# Substitutions in a nanobody directed at a PqqD family protein

The target was a PqqD family protein from Eubacterium.

Target sequence: MKIKEGFVLRNMGGQAVVVSIGSASKVFNGMVKLNETGEYLWGKISDGASRNDLINSLLEKYDVDIELATKDVDNFITSLKTPGIIE

Starting nanobody, numbered sequentially along the chain: EVQLVESGGGVVQPGGSLRLSCAASGFTVSDYWMIWYRQAAGIERELIASIFDDGGIDYVDSVKGRFTISRDNSENTMYLQMNSLRAEDTGLYYCTATRFTGSNPVTLSTAYWGQGTLVTVSS

Here is the predicted structure of the unmutated complex.
């Protein structure tokens, strides 16, 4: 999966925020605020991570079991895929 | 419903000043992140200044020290004071409003957009 062109991460007032530029604004014309975990996963997707790579990244970074990590990754993916931010 | 109306654009000489207004209706500006963008011909739009719901302010480096964002809650209006204008500041300036709810790993918002006001810095 990959981030659709024109969605960029910015630091706004110390917060990680994804904004749309160019034609991406026709896909999703809002903003996305990411917490620390969301910013971490966003960076992984930007580097070409798969769903399984994201799950493993959560397991490595946090003290969570695979069931919780899988649920959190799938929720994260769905939150970005539904508005068309990732493909 | 919701509306954002920009005004105050015009033609100005290099080194001049302009004050842009973004009048909001249908929502309270202090509950929202209020943001100025600009777009020059043939260039992707650029976020330049923001005022957050908690009153925090952020600028991109190219306008820092020259532009001042503010809001007047009694007039439900955001402003952009632009000083020391340069030719590269020429463009369509428009405001947007966004509001986040919740605190999840991912929080989406709906953004409202104005129509824009044209600023031309003549040389």
């Amino acid at each position: 999966m990959k981030i659709k062109e024109g969605f960029v991460l910015r630091n706004m007032g110390g917060q990680a925020v994804v904004v749309s530029i160019g034609s991406a604004s026709k896909v999703f014309n809002g903003m996305v605020k990411l917490n620390e975990t969301g910013e971490y996963l966003w960076g992984k997707i930007s580097d070409g991570a798969s769903r399984n790579d994201l799950i493993n990244s959560l397991l490595e970074k946090y003290d969570v079991d695979i069931e919780l990590a899988t649920k959190d990754v799938d929720n994260f993916i769905t939150s970005l895929k539904t508005p068309g931010i990732i493909e | 419903e919701v509306q954002l109306v920009e005004s105050g654009g015009g033609v100005v000489q290099p080194g001049g000043s302009l004050r842009l207004s973004c009048a909001a209706s249908g929502f309270t500006v202090s509950d929202y992140w209020m943001i100025w963008y600009r777009q020059a011909a043939g260039i992707e739009r650029e976020l330049i200044a923001s005022i957050f719901d908690d009153g925090g302010i952020d600028y991109v480096d190219s306008v820092k020290g020259r532009f001042t964002i503010s809001r007047d809650n009694s007039e439900n209006t955001m402003y952009l004071q632009m000083n020391s204008l340069r030719a590269e500041d020429t463009g369509l300036y428009y405001c947007t409003a966004t509001r986040f709810t919740g605190s999840n790993p991912v929080t989406l918002s709906t953004a409202y957009w104005g129509q824009g006001t044209l600023v031309t810095v003549s040389s």

All structures, and all verdicts on whether a change strengthened, weakened or preserved binding, were computed rather than measured.

## p.Asp58Trp/p.Thr107Ile/p.Thr110Asn

In the starting nanobody, the first baseline, CDR2 residue Asp58 grazed target Asn11, Met12 and Gly13. In CDR3, Thr107 shared a backbone hydrogen bond with target Lys33, and Thr110 grazed target Gly30. Under these three substitutions, predicted affinity rose sharply, and the mutant became the baseline.

Trp58 lay against target Met12 and Gly13, Ile107 kept the backbone bond, and Asn110 only brushed target Phe28 and Gly30. The broad indole ring plausibly covered surface that aspartate could not, although this comparison did not separate the three contributions.

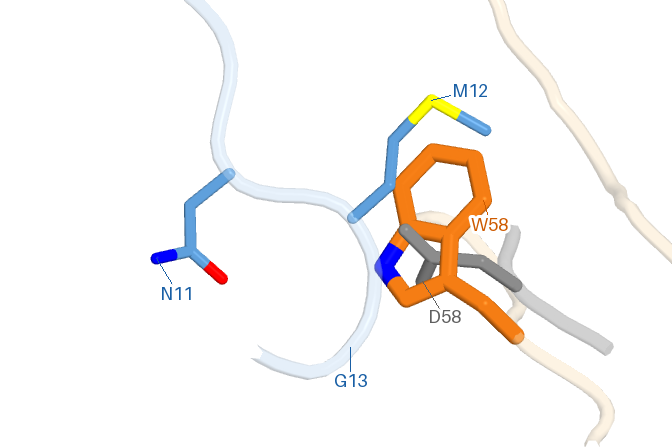
The p.Asp58Trp site beside target Asn11, Met12 and Gly13, with the old side chain gray, the new one orange and target residues blue. In every panel, a dashed line is a polar contact in that particular model; the text follows the consensus of the predictions, so the two can differ.

## p.Ser109Arg

Ser109 of CDR3 was hydrogen-bonded to target Met31, backbone to backbone. With arginine in place, the target was predicted to be engaged far worse than by the baseline.

No reliable model of the complex emerged. A long, charged side chain may not fit where the two backbones run so close.

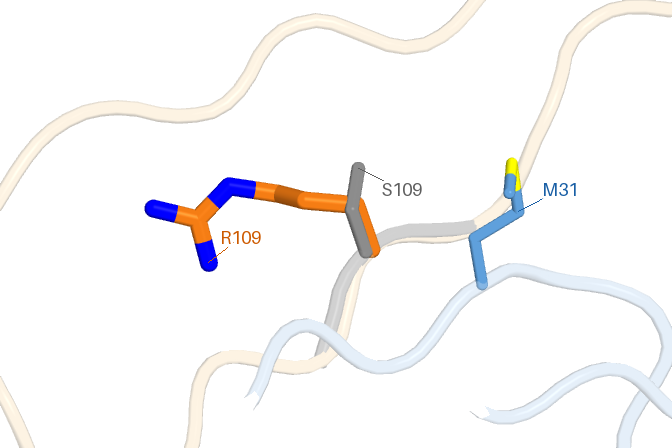
The p.Ser109Arg site with target Met31.

## p.Trp58Tyr/p.Pro105Asn

Binder Trp58 covered target Met12 and Gly13, while Pro105 of CDR3 rested against target Asn35 and shared a backbone hydrogen bond with it. For this pair, the predicted outcome was a gain of affinity, and both substitutions entered the baseline.

Tyr58 retained only the Met12 contact. Asn105 kept its predecessor's interactions, added a hydrogen bond to target Asn35 and reached target Thr37. Its amide, which can both donate and accept hydrogen bonds, seemed well suited to this polar patch.

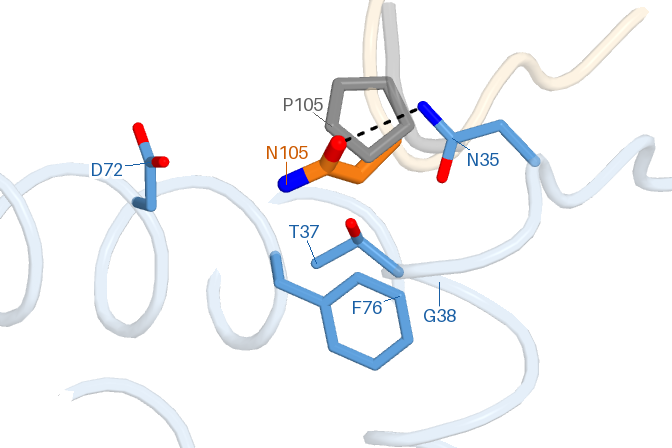
The p.Pro105Asn site with target Asn35, Thr37 and Asp72.

## p.Tyr58Trp

Binder Tyr58, which leaned on target Met12, was changed back to tryptophan. Under this substitution, computed affinity went up, and the mutant became the baseline.

Trp58 again spanned target Met12 and Gly13. Glycine leaves the backbone exposed, and the larger ring probably covered it better. The new baseline differed from the earlier triple mutant only by p.Pro105Asn, which established that substitution as a predicted gain in its own right.

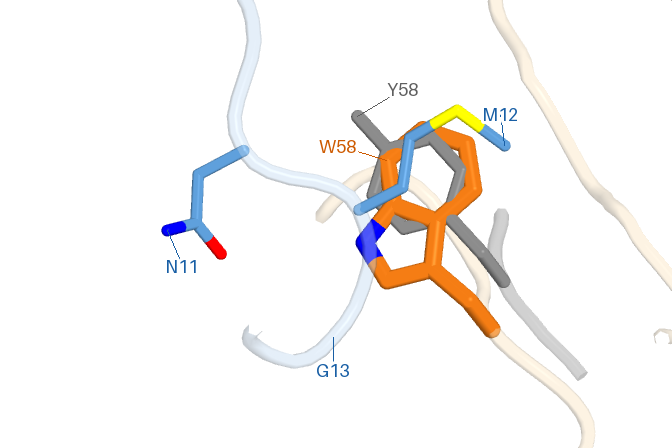
The p.Tyr58Trp site with target Asn11, Met12 and Gly13.

## p.Ser50Trp

Ser50 of CDR2 made only glancing contact with target Met12. With tryptophan there, modelled binding was weaker than that of the baseline, which was retained.

Trp50 pressed against Met12, but binder Phe52 shifted from that residue to target Gly13, and binder Leu47 lost target Val19. The added bulk apparently competed with neighbors that already served this surface.

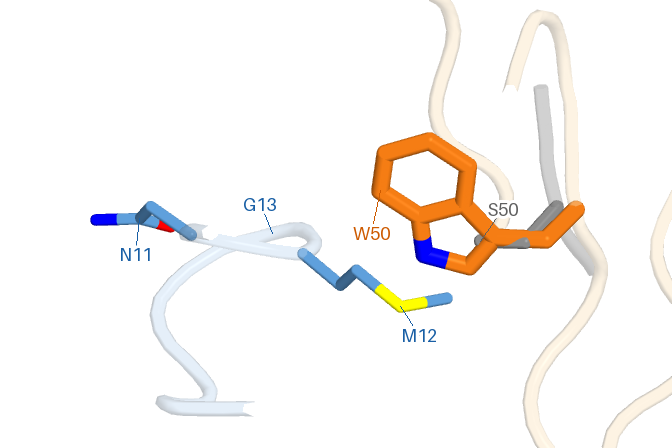
The p.Ser50Trp site with target Asn11, Met12 and Gly13.

## p.Trp33Leu/p.Asn105Val

Trp33 of CDR1 bridged target Gln15, Val17, Met31 and Lys33, and binder Asn105 engaged target Asn35 and Thr37. The predicted outcome of replacing both was a large loss of affinity.

Leu33 merely skimmed target Met12. Val105 kept the backbone bond and packing with Asn35 but gave up the additional hydrogen bond and the Thr37 contact. Both the missing aromatic surface and the missing amide could have contributed.

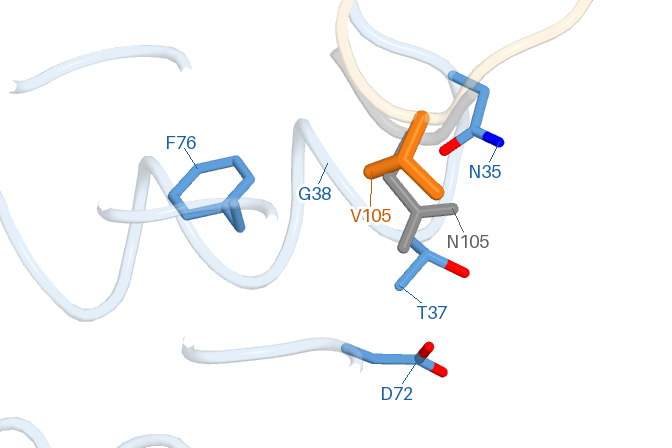
The p.Asn105Val site with target Asn35, Thr37 and Asp72.

## p.Asn105Ser

Binder Asn105, with its hydrogen bonds to target Asn35 and contact with Thr37, was next changed alone. Under p.Asn105Ser, predicted affinity went down.

Ser105 preserved the backbone bond and the Thr37 contact, but lost the packing and the additional hydrogen bond with Asn35. Polarity alone seemed insufficient, probably because serine was too short to reach the same partner.

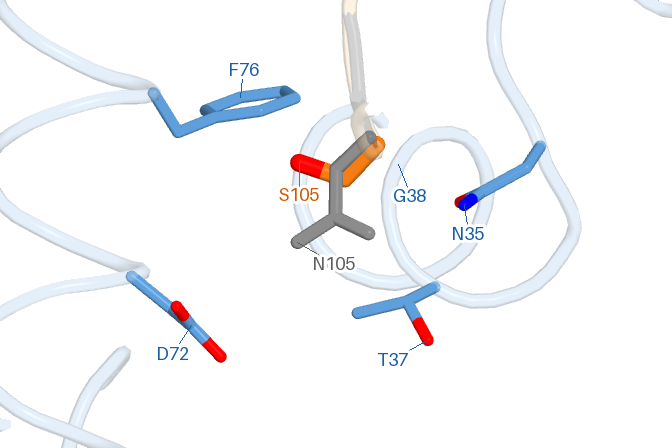
The p.Asn105Ser site with target Asn35, Thr37 and Asp72.

## p.Asn110Met

Asn110 of CDR3 sat just within reach of target Phe28 and Gly30. With methionine in place, the target was predicted to be held less well than by the baseline.

Met110 settled against Phe28, while binder Leu47 lost its contact with target Val19. These contacts did not clearly explain the result, but they illustrated that a new hydrophobic contact need not improve a design.

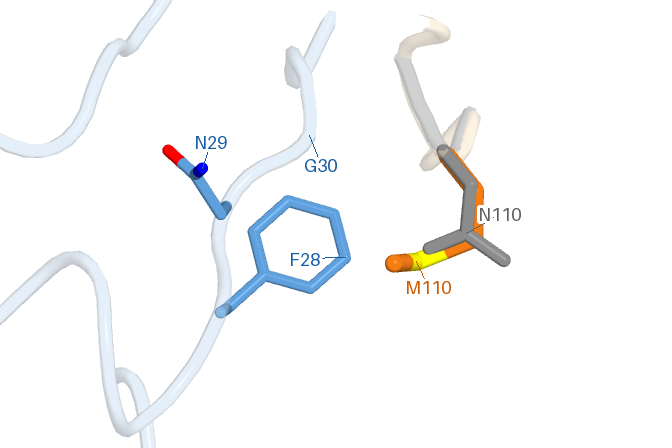
The p.Asn110Met site with target Phe28, Asn29 and Gly30.

## p.Phe100Glu/p.Ile107Gln/p.Leu108Ile

In CDR3, Phe100 lay across target Met31, Val32 and Lys33, Ile107 shared a backbone bond with Lys33, and Leu108 nestled among target Phe28, Val32, Ser79 and Pro83. For this triple mutant, the computed outcome was a large loss of affinity.

The complex could not be modelled with confidence. Placing a carboxylate on a largely nonpolar surface was one likely cost, though the other two substitutions could have shared the blame.

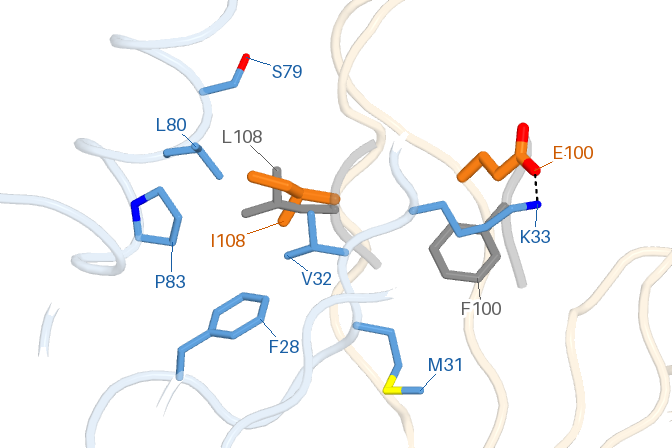
The p.Phe100Glu/p.Leu108Ile sites with target Phe28, Met31, Val32, Lys33 and Pro83.

## p.Ala111Glu

Ala111 of CDR3 lightly brushed target Asn29 and Gly30. Under p.Ala111Glu, predicted affinity held roughly steady, and the baseline kept alanine.

Glu111 rested on target Gly30 and Met31, while binder Trp113 lost its hydrogen bond to the backbone of target Asn29. The gain and loss may have cancelled.

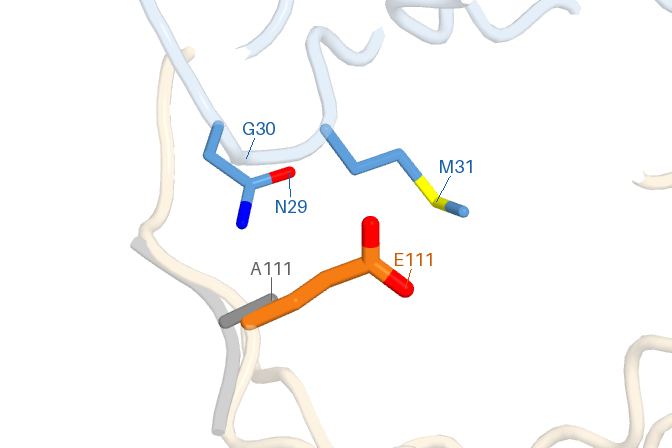
The p.Ala111Glu site with target Asn29, Gly30 and Met31.

## p.Asn104Tyr

Asn104 of CDR3 had only marginal contact with target Asn35. With tyrosine in place, the target was expected to be engaged worse than by the baseline.

Tyr104 was equally peripheral, and nothing changed elsewhere at the interface, so the contacts offered no explanation.

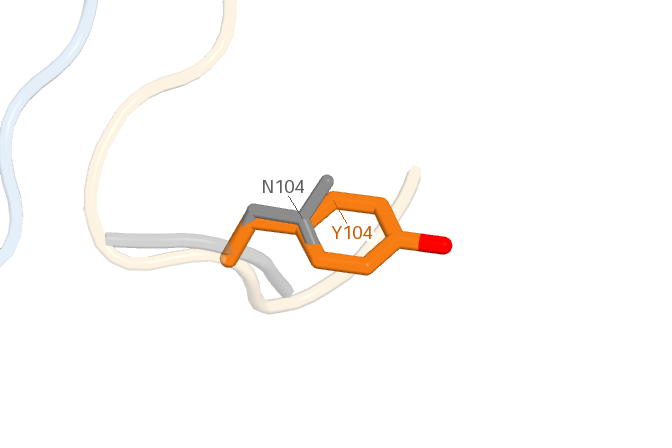
The p.Asn104Tyr site, with no target residue near enough to be drawn.

## p.Phe100Tyr

Binder Phe100 spread its ring over target Met31, Val32 and Lys33. For tyrosine, which adds a single hydroxyl group, the predicted outcome was a large loss of affinity.

Tyr100 kept Met31 and Lys33 but lost Val32. Binder Trp33 also parted from target Met31, and binder Leu47 from target Arg10. The site probably fitted phenylalanine too closely to accept an extra polar group without rearranging.

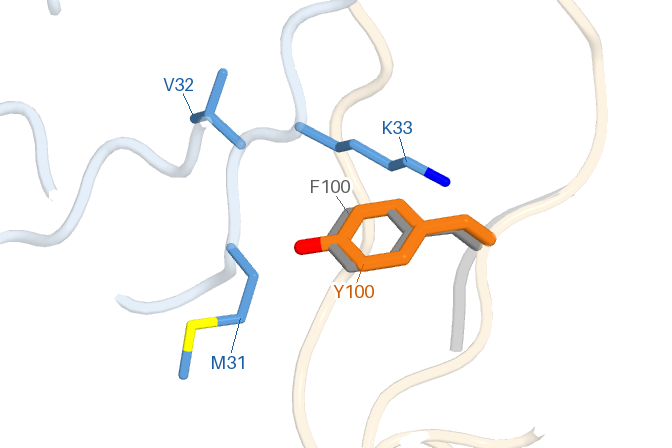
The p.Phe100Tyr site with target Met31, Val32 and Lys33.

## p.Ser50Leu/p.Asn104Thr/p.Asn105His

Binder Ser50 and Asn104 grazed target Met12 and Asn35, respectively, while binder Asn105 engaged target Asn35 and Thr37. Under the three substitutions, computed affinity fell steeply.

Leu50 met Met12, Thr104 stayed peripheral, and His105 kept the asparagine's contacts while adding a hydrogen bond and packing with target Asp72. However, binder Ile35 lost Met12, and binder Leu47 lost target Arg10 and Val19. Crowding at position 50, as suspected for tryptophan, may have outweighed any benefit, but histidine's own effect remained unknown.

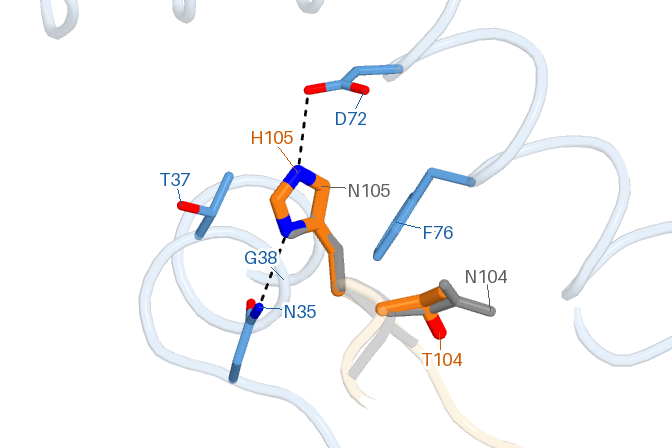
The p.Asn104Thr/p.Asn105His sites with target Asn35, Thr37 and Asp72.

## p.Trp33Leu/p.Trp58Tyr

Binder Trp33 contacted target Gln15, Val17, Met31 and Lys33, and binder Trp58 covered target Met12 and Gly13. With both replaced, predicted binding was far weaker than that of the baseline.

Leu33 scarcely reached Met12, and Tyr58 held Met12 without Gly13. Tyrosine at 58 had carried a more moderate penalty by itself, so the shrinking of residue 33 probably added a cost of its own.

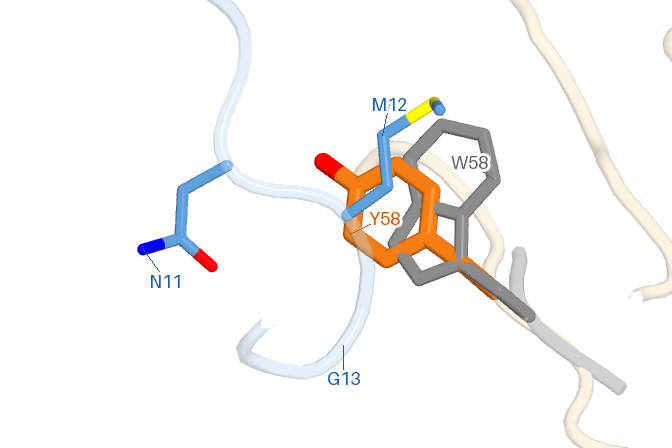
The p.Trp58Tyr site with target Asn11, Met12 and Gly13.

## p.Leu108Asn

Binder Leu108 occupied the patch formed by target Phe28, Val32, Ser79 and Pro83. For asparagine at this position, the predicted outcome was a large loss of affinity.

Asn108 made only faint contact with those residues and target Met31. Because asparagine branches like leucine but is polar and somewhat smaller, the result suggested that this patch needed nonpolar filling.

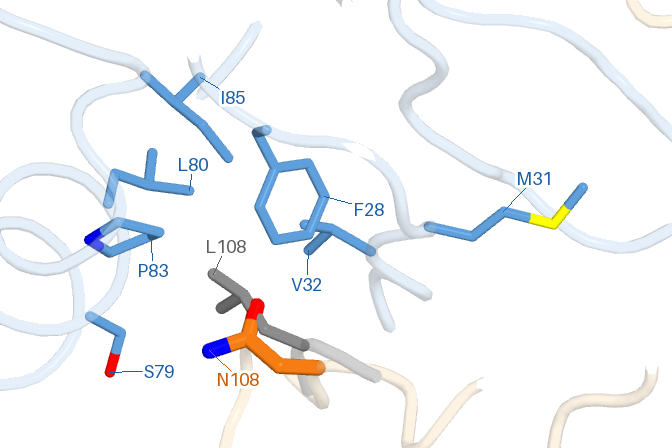
The p.Leu108Asn site with target Phe28, Val32, Ser79 and Pro83.

## p.Trp58Met

The indole of binder Trp58 lay over target Met12 and Gly13. Under p.Trp58Met, modelled affinity dropped sharply.

Met58 retained Met12 alone, and several other contacts shifted, with binder Leu47 losing target Arg10 and Val19. A flexible hydrophobic chain was apparently a poor replacement for a broad, rigid ring, consistent with the smaller penalty for tyrosine.

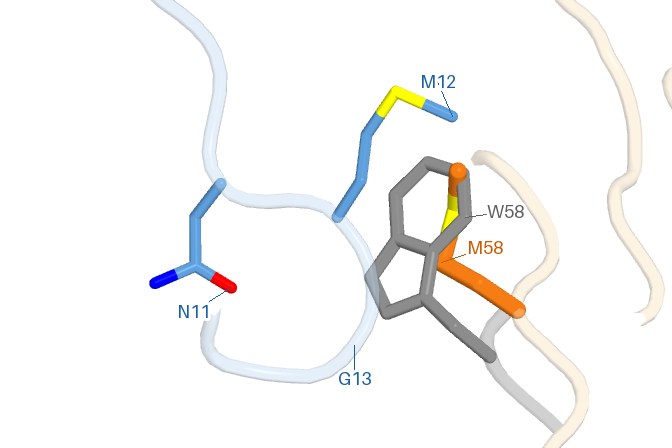
The p.Trp58Met site with target Asn11, Met12 and Gly13.

## p.Phe100Val/p.Val106Glu

Binder Phe100 covered target Met31, Val32 and Lys33, and Val106 of CDR3 was tucked against target Leu34, Phe76 and Leu80. With both substitutions in place, the target was predicted to be engaged far worse than by the baseline.

No dependable binding geometry was obtained. Valine may have left a gap at position 100, and glutamate would have brought charge into a hydrophobic cluster, but their effects could not be separated.

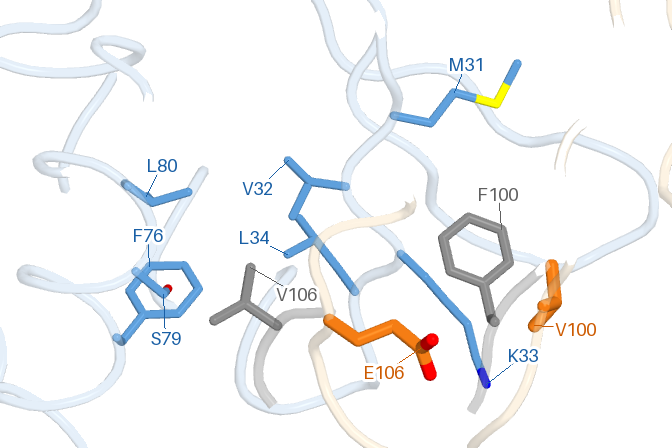
The p.Phe100Val/p.Val106Glu sites with target Met31, Val32, Lys33, Leu34, Phe76 and Leu80.

## p.Leu108Met

Binder Leu108, seated among target Phe28, Val32, Ser79 and Pro83, was exchanged for another nonpolar residue. The predicted outcome was a loss of affinity, and the baseline stood.

Met108 kept Phe28, Val32 and Pro83 but traded Ser79 for target Ile85. The penalty was smaller than for asparagine, suggesting that hydrophobicity met part of the requirement and leucine's compact, branched shape supplied the rest.

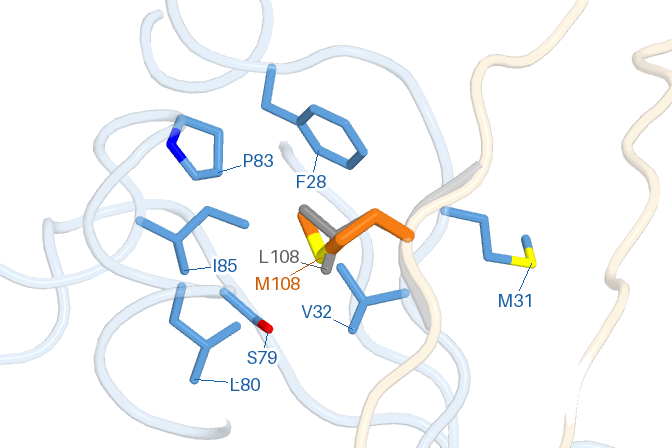
The p.Leu108Met site with target Phe28, Val32, Ser79, Pro83 and Ile85.

## The design carrying p.Asp58Trp/p.Pro105Asn/p.Thr107Ile/p.Thr110Asn

The highest-ranked design was the baseline established by p.Tyr58Trp. It carried four substitutions, was predicted to bind far better than the starting nanobody, and had a confidently modelled interface.

Final sequence: EVQLVESGGGVVQPGGSLRLSCAASGFTVSDYWMIWYRQAAGIERELIASIFDDGGIWYVDSVKGRFTISRDNSENTMYLQMNSLRAEDTGLYYCTATRFTGSNNVILSNAYWGQGTLVTVSS

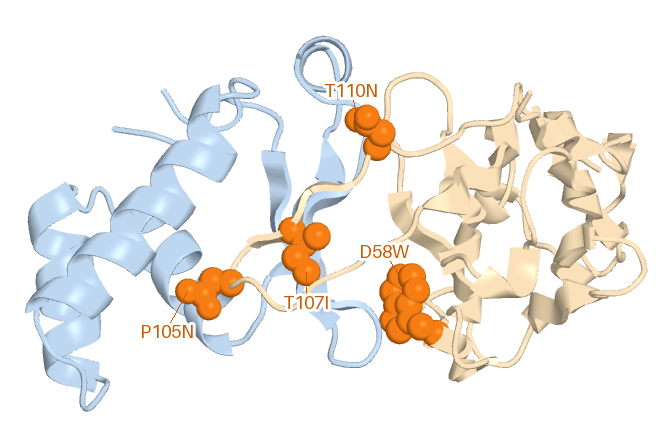
The whole final complex, with the target pale blue, the binder pale orange and side chains that differ from the start as orange spheres.

The predictions favored a binder whose CDR3 ran alongside the target, with positions 105, 107 and 109 making backbone hydrogen bonds to target Asn35, Lys33 and Met31. Along this stretch they preferred phenylalanine at 100, leucine at 108 and asparagine at 105, where the amide could reach target Asn35. Binder Val106 faced a hydrophobic cluster, although its contribution, like those of Ile107 and Asn110, was never isolated.

Outside CDR3, the predictions favored tryptophan at 58 over target Met12 and Gly13 and, on the evidence of double mutants, tryptophan at 33. Binder Ile35, Leu47 and Phe52 also gathered around target Met12, while framework Arg45 and Trp113 supplied hydrogen bonds to target Ser20 and Asn29.

The changes to avoid, by the same predictions, were bulk at binder position 50, arginine at 109, tyrosine at 100 or 104, methionine at 110, a polar residue at 108 and smaller replacements for Trp33 or Trp58. Added contacts did not by themselves raise predicted affinity, and the favored side chains were those that matched the shape and polarity of the target surface beneath them.